# Mutating a minibinder against a bacterial DUF2199 protein

The target is a bacterial DUF2199 domain-containing protein. Its binding site combines an exposed strand edge, flanked by helices, with a sheet face where hydrophobic and charged side chains mix. Loops carrying acidic residues border the site.

Target sequence: MAHERCEQCGNQTPPWDTIHCGSGDGHYELLCTSCFNARIAESAGFTDFENVRLDPIQLIDCEGDAHQFHFQLRLLGARIALDGFELQGELPAGYRFQLIGEADDDVFVLLGRLIEKIRRALSFRHVDFRERRIIDSMVRGRIEWDESQPGHLPLVVVDGKEVLWDDLGRMLMSMEGWQFRLEIADPSDEL

Starting minibinder, 63 residues: MPDDPRLERNGVYARVVPAPDPGYAYLDVRIDNGDRPIEIRRKARRRNVGWDFALALAVARRR

Folding the sequences together gives this model.
Amino acid sequence: MAHERCEQCGNQTPPWDTIHCGSGDGHYELLCTSCFNARIAESAGFTDFENVRLDPIQLIDCEGDAHQFHFQLRLLGARIALDGFELQGELPAGYRFQLIGEADDDVFVLLGRLIEKIRRALSFRHVDFRERRIIDSMVRGRIEWDESQPGHLPLVVVDGKEVLWDDLGRMLMSMEGWQFRLEIADPSDEL
Amino acid sequence: MPDDPRLERNGVYARVVPAPDPGYAYLDVRIDNGDRPIEIRRKARRRNVGWDFALALAVARRR
Repeated sequence: MAHERCEQCGNQTPPWDTIHCGSGDGHYELLCTSCFNARIAESAGFTDFENVRLDPIQLIDCEGDAHQFHFQLRLLGARIALDGFELQGELPAGYRFQLIGEADDDVFVLLGRLIEKIRRALSFRHVDFRERRIIDSMVRGRIEWDESQPGHLPLVVVDGKEVLWDDLGRMLMSMEGWQFRLEIADPSDEL
Repeated sequence: MPDDPRLERNGVYARVVPAPDPGYAYLDVRIDNGDRPIEIRRKARRRNVGWDFALALAVARRR
């Protein structure tokens, strides 16, 4: 995938690090995240926001597998969003996590909290993908668009892996007669 | 048939806009911030738009 250039600093920017910034007149300028944050901070008068670059890290899951996480810090008014995610190619995929903070928060404290959220998620396995079954009657994941069934059924991402809706249903067949509770929360909450 | 997600809450507005490239979409987000709204658009594979939409909801919920 070709990198685009930030229209402010001119640097080649990977797709996961780009933001189109508009002014309400229908025109959008492509910016890297750092330039976007600087523009928002100047426009909103925030002097306490630290526009830091966060290097990727590697974390090991409960099965000993390595996962590399990239981070994106975005200033969104008085709030900041800190995302942590894996990549497939140059696009977010696999595990994805988020925390919301205040613009004047210590970014590294927020990062520490995000890393603990990631470590906790990596300590669990919910699906045995070889046996295609739910291990312990508990599943945490996220809901995504299924390109193979556009506009029809979603897929879910469990343990950082895509599970088609029909496959999820098949896994539940061995639990006939069991009760369940379905709880859906935004990505900045912890389930 | 379910429509694309949209949000209008606490001064945060978000909607999915078709993109010219097949399988891609735009997510348009506007965050009111006094007299200078923050406007962003992210072009992504339609399957990835939901993550950024969920971000807009998380910001709106915490305002």

The binder's fourth strand pairs with the target's backbone at H20 and G22. Its helix lies across target residues L76, A81, Q98 and I100, with arginines at either end reaching acidic groups.

All structures are computed, and every effect on binding is a judgment from the modelled interface, not a measurement. Each trial mutates the best design so far, called the reference, and is compared with it.

## Trial 1: R62D

R62D, near the binder's C terminus, is predicted to leave binding about the same. The arginine forms salt bridges with target D186 and D189, rests on I100 and hydrogen-bonds with R79 and S188. Aspartate gives these up but forms a salt bridge with target R79, which may compensate. The starting design remains the reference.

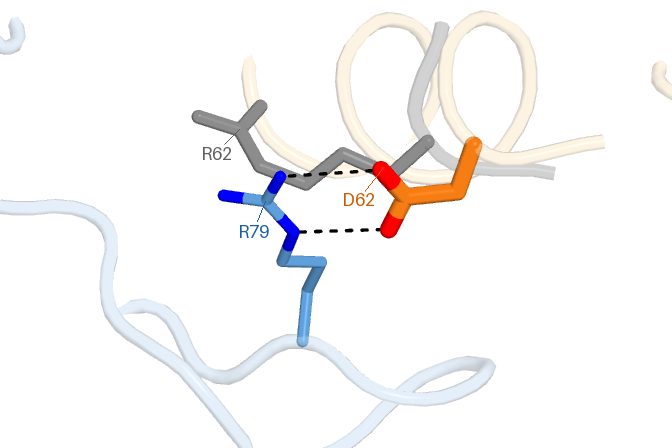
R62D beside target R79, with the old binder laid onto the new pose, the old side chain in gray, the new one in orange and the target in blue. Here and below, any dashes link polar atoms that lie close in one sampled model; a bond that most other predictions lack is treated as absent in the text.

## Trial 2: N33E

The loop mutation N33E is predicted to strengthen binding. Asparagine only grazes target A44 and G77, whereas glutamate settles against G77 and hydrogen-bonds to the backbone of A78. Its extra reach probably lets it anchor one loop to the other. N33E is carried forward.

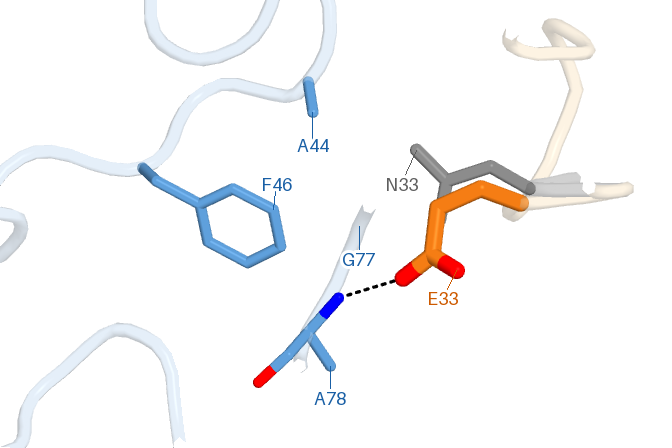
N33E with target A44, F46, G77 and A78.

## Trial 3: R62Q

Predicted binding weakens with R62Q. Glutamine keeps the backbone hydrogen bond to target R79 and the contact with I100, but loses the salt bridges to D186 and D189. Unlike aspartate, it gains no charge pair in exchange, which may explain the different outcome.

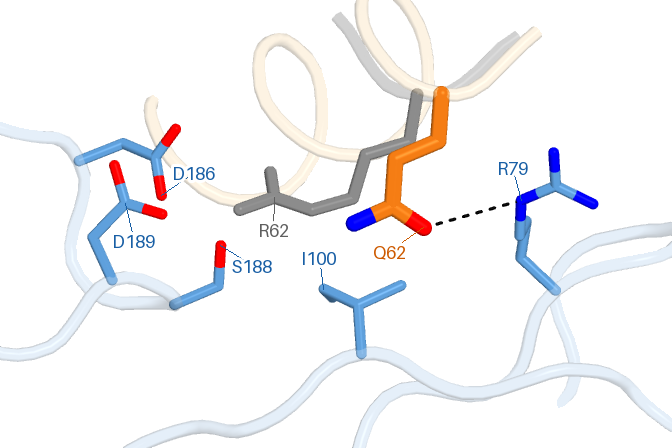
R62Q with target R79, I100, D186, S188 and D189.

## Trial 4: W51I

W51I, in the binder's helix, is predicted to weaken binding. Tryptophan's broad ring system touches target R96, F97, Q98, R142 and P187, while isoleucine reaches only R96. Hydrophobicity alone seems insufficient here, since a short, branched side chain cannot cover the same surface.

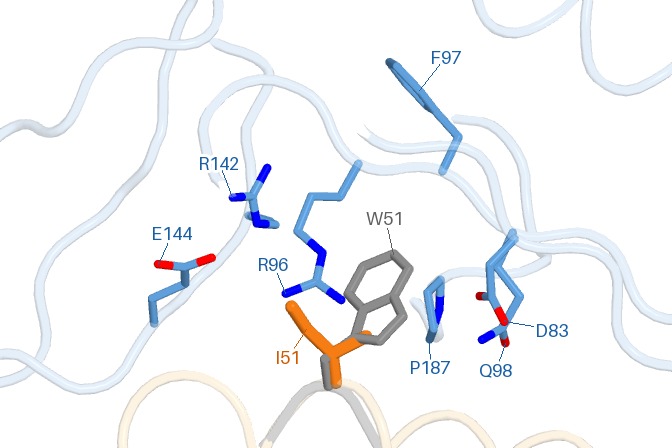
W51I with target D83, R96, F97, Q98, R142, E144 and P187.

## Trial 5: A58K

Further along the helix, A58K is predicted to weaken binding. Alanine sits against target D186. Lysine adds salt bridges to D186 and D189, a hydrogen bond to S188 and contact with I100.

Despite some other gains, binder I31 loses target L76, and binder E33 loses its hold on target G77 and A78. The longer side chain may shift the binder, so attractive local contacts need weighing against the whole interface.

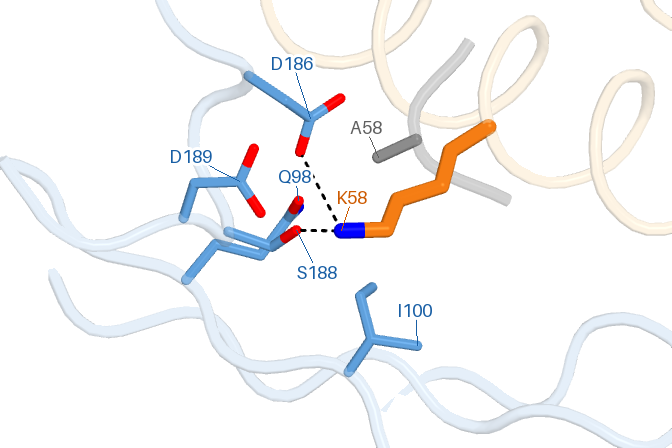
A58K with target Q98, I100, D186, S188 and D189.

## Trial 6: R45K/R46A

R45K/R46A, where the binder's fourth strand meets its helix, is predicted to weaken binding sharply. In the reference, binder R45 touches target L91 and pairs with E147, while binder R46 lies against target W145. The mutant cannot be placed reliably on the target, so its contacts are unknown, and this trial cannot assign the loss to either mutation.

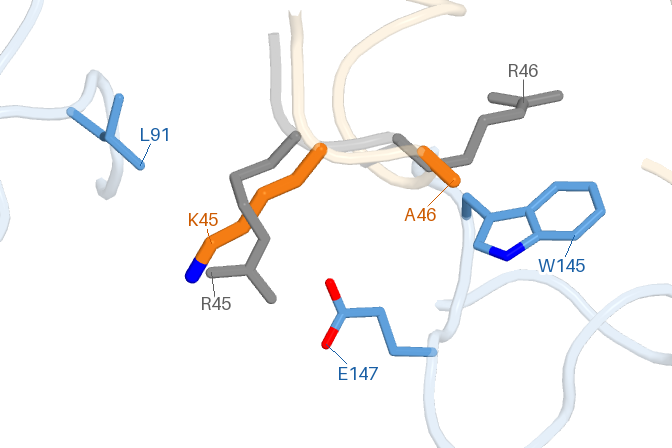
R45K/R46A with target L91, W145 and E147.

## Trial 7: P2A/W51R

Together, P2A/W51R are predicted to weaken binding. In the binder's N-terminal loop, alanine replaces proline's contact with target G151 by a backbone hydrogen bond. Binder R51 abandons the tryptophan's contacts for a hydrogen bond to target Q72, a salt bridge to D83 and contact with F85, close to positively charged R74. Lost packing and repulsion are plausible causes, though neither mutation is tested alone.

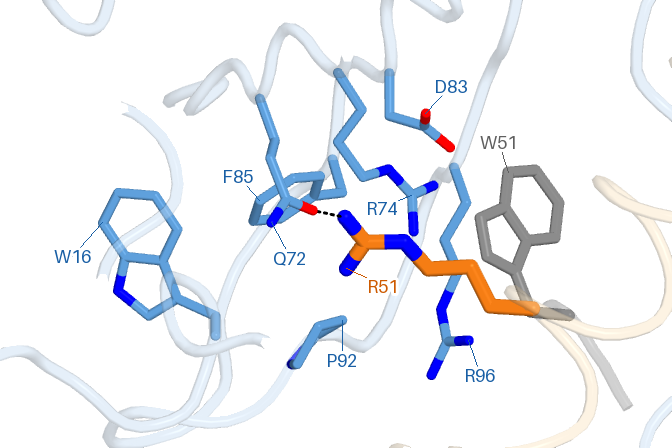
W51R with target W16, Q72, R74, D83, F85, P92 and R96.

## Trial 8: E39F

On the binder's fourth strand, E39F is predicted to strengthen binding. The backbone pairing with target G22 persists, and the ring lies over G22 and G24 in place of glutamate's hydrogen bond to G24. Glycines leave the backbone exposed, which probably suits a flat aromatic group. Binder W51 also gains a hydrogen bond to target D83, although binder I40 loses target I19. E39F joins N33E in the reference.

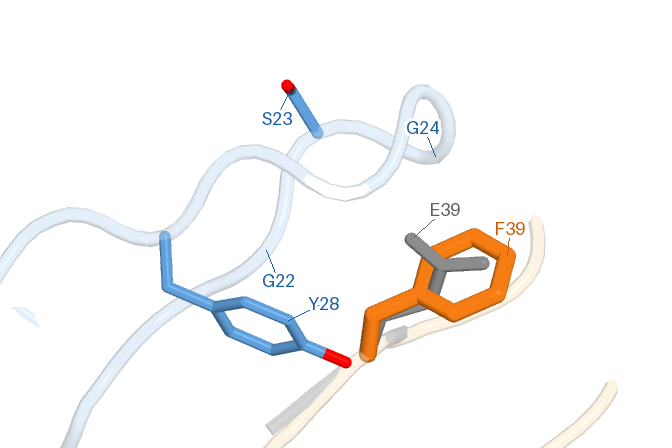
E39F with target G22, S23, G24 and Y28.

## Trial 9: W51Y

W51Y is predicted to weaken binding. Although aromatic, tyrosine retains only the contact with target R96, losing the hydrogen bond to D83 and the rest of the packing. The site appears to favor the size of the indole and the placement of its NH group.

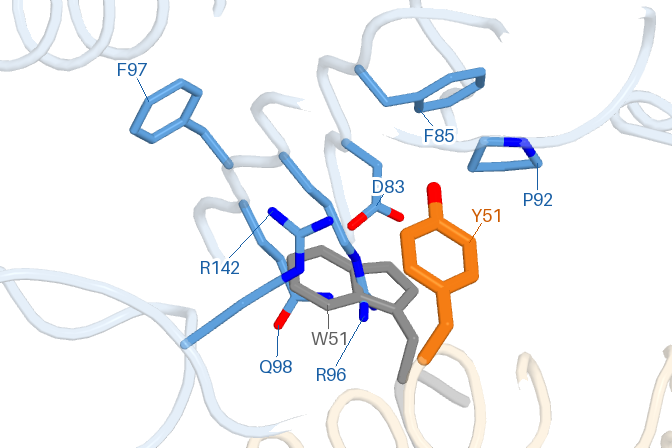
W51Y with target D83, F85, P92, R96, F97, Q98 and R142.

## Trial 10: W51N

With W51N, binding is predicted to weaken. Asparagine can donate a hydrogen bond, but it makes none to target D83 and touches only R96. As with isoleucine and tyrosine, the likely cost is the surface that tryptophan no longer covers.

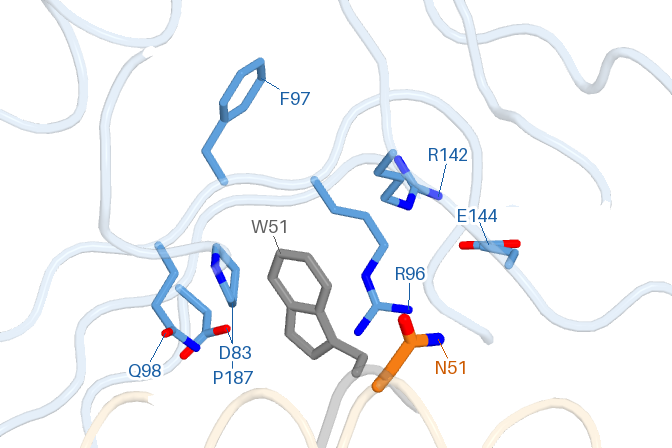
W51N with target D83, R96, F97, Q98, R142, E144 and P187.

## Trial 11: D3T

D3T, in the binder's N-terminal loop, leaves predicted binding essentially unchanged. Aspartate merely brushes target G151, and threonine has no lasting contact, as fits a peripheral position. New contacts from binder I38 to target F36 and binder F39 to target S23 bring no evident benefit. The mutation is not kept.

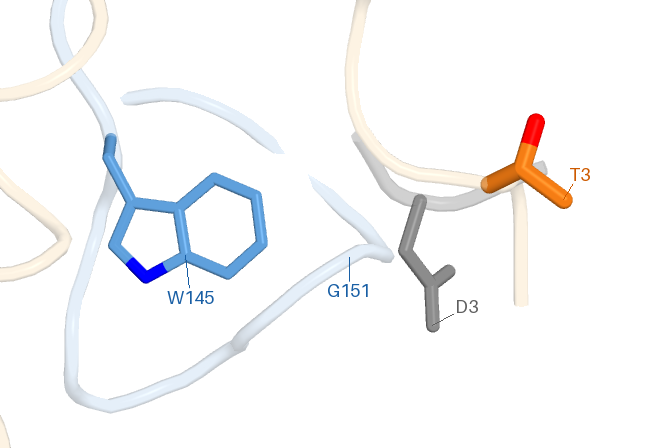
D3T with target W145 and G151.

## Trial 12: R62M

R62M is predicted to weaken binding. Methionine preserves the backbone hydrogen bond to target R79 and lies against R79 and I100, but cannot form salt bridges with D186 and D189. Binder R41 also loses a hydrogen bond to target H20. Nonpolar contact seems a poor substitute for charge pairing at this end of the helix.

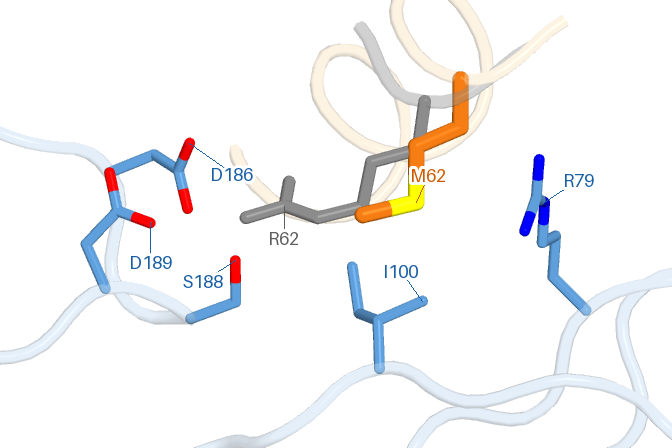
R62M with target R79, I100, D186, S188 and D189.

## Trial 13: R46N

At the start of the helix, R46N is predicted to weaken binding greatly. Arginine rests on target W145, possibly through a cation–π interaction, while the shorter asparagine hardly reaches it. Binder R47 also loses its salt bridge to target E162, and binder W51 its hydrogen bond to target D83 and contact with F97. R46 may therefore help seat the helix, which would also fit the result of R45K/R46A.

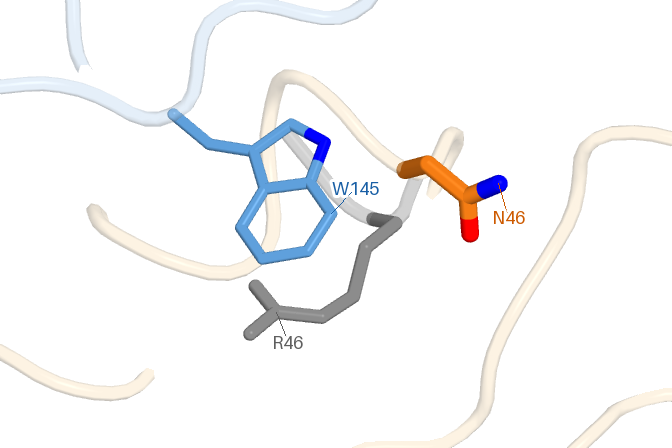
R46N with target W145.

## Trial 14: I38Y

I38Y, on the fourth strand, is predicted to weaken binding substantially. Isoleucine fits against the target's I40 and L76, and tyrosine keeps only the former. Binder E33 also loses its contacts with target G77 and A78. The larger, more polar ring may crowd this hydrophobic corner and displace the adjacent loop, outweighing contacts gained elsewhere.

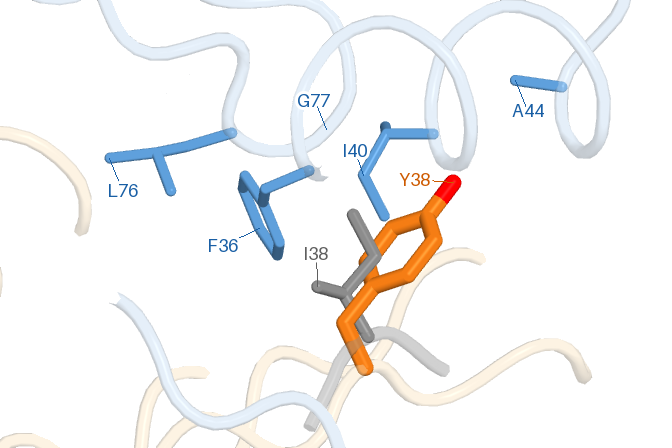
I38Y with target F36, I40, A44, L76 and G77.

## Trial 15: L55K

In the middle of the helix, L55K is predicted to strengthen binding. Like leucine, lysine lies against target L76, A81 and Q98. It gives up I100, but its amino group adds a hydrogen bond to Q72 and a salt bridge to D83.

A nonpolar stem with a charged tip appears to suit this mixed surface, even though target R74 is close by and loses its salt bridge with binder D52. The reference now carries N33E/E39F/L55K.

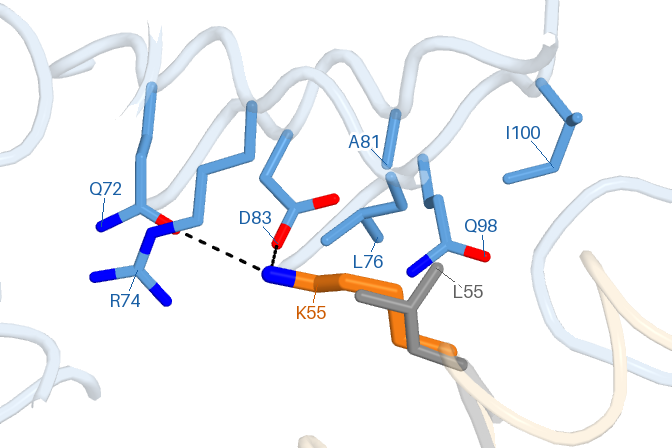
L55K with target Q72, R74, L76, A81, D83, Q98 and I100.

## Trial 16: R62F

Binding is predicted to weaken with R62F. Phenylalanine behaves much like methionine, keeping the backbone hydrogen bond and touching target R79 and I100 while forfeiting the salt bridges to D186 and D189. Every uncharged replacement tried here fares worse, suggesting that this position needs a charge partner.

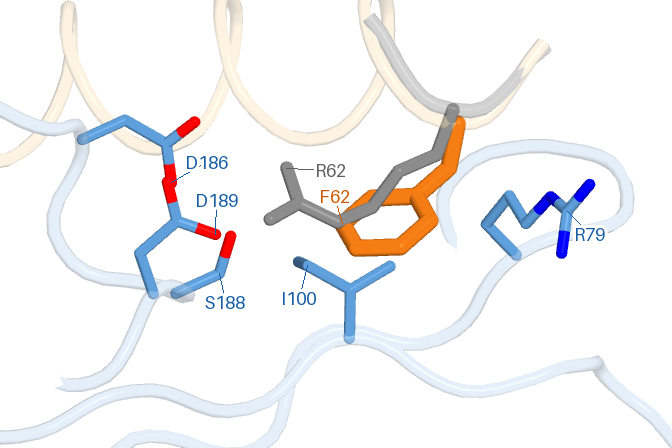
R62F with target R79, I100, D186, S188 and D189.

## Trial 17: K55H

K55H is predicted to weaken binding severely. Histidine hydrogen-bonds to target R74 and still touches A81 and Q98, but loses Q72, L76 and D83. Binder W51 loses its own hydrogen bond to target D83. Short, polar and mostly neutral, histidine probably supplies neither lysine's charge and reach nor leucine's hydrophobic fit.

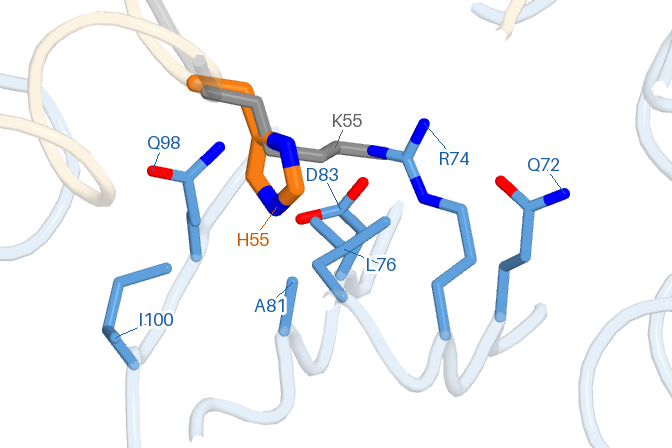
K55H with target Q72, R74, L76, A81, D83, Q98 and I100.

## Trial 18: P5R/I40Y

The pair P5R/I40Y is predicted to strengthen binding. Binder position 5, in a loop, has no persistent target contact before or after. On the fourth strand, tyrosine keeps isoleucine's contacts with target I19 and F36 and extends to L76, while binder R42 gains a hydrogen bond to the backbone of target P15. Fuller packing could explain the gain, but neither mutation is isolated. Both are carried forward.

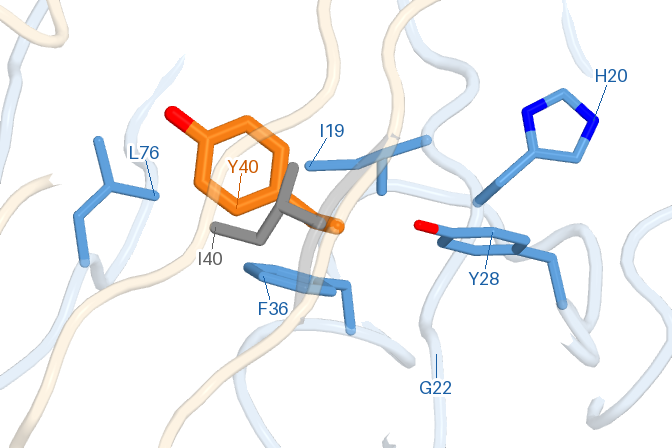
I40Y with target I19, H20, G22, Y28, F36 and L76.

## The design carrying P5R/N33E/E39F/I40Y/L55K

The best design of the series combines these five mutations. It is predicted to bind far more strongly than the starting design, and its interface is modelled with confidence.

Final sequence: MPDDRRLERNGVYARVVPAPDPGYAYLDVRIDEGDRPIFYRRKARRRNVGWDFAKALAVARRR

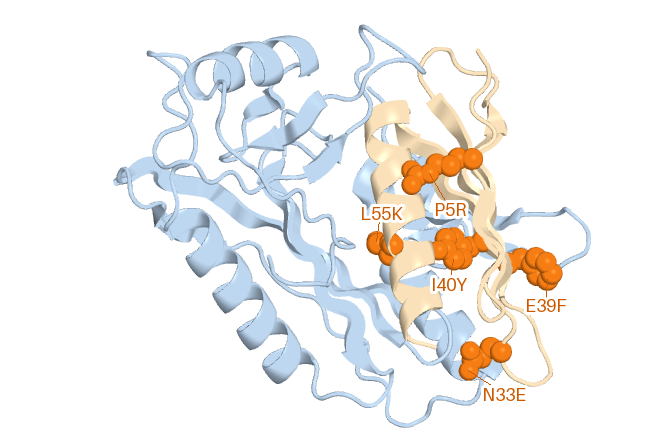
The whole final complex, with the target in pale blue, the binder in pale orange and the side chains that differ from the start as orange spheres.

## What this target wants from a binder

The predictions favor a strand paired with target H20 and G22. Along it, they favor phenylalanine at binder position 39 to cover the target's glycines, and a compact isoleucine at 38. Tyrosine fits at 40, though it is tested only alongside P5R. In the preceding loop, glutamate at 33 reaches the backbone of target A78.

On the binder's helix, they favor arginine at 46 against target W145, tryptophan at 51 for broad packing, and lysine at 55 to cross a hydrophobic patch and reach target D83. Binder position 62 does best with a salt bridge, either from arginine to target D186 and D189 or, in the starting design, from aspartate to target R79.

The predictions argue against shortening binder R46, replacing W51, or placing histidine at 55 or an uncharged residue at 62. They also disfavor tyrosine at 38 and lysine at 58, where added bulk comes with the loss of the binder's E33 loop contacts.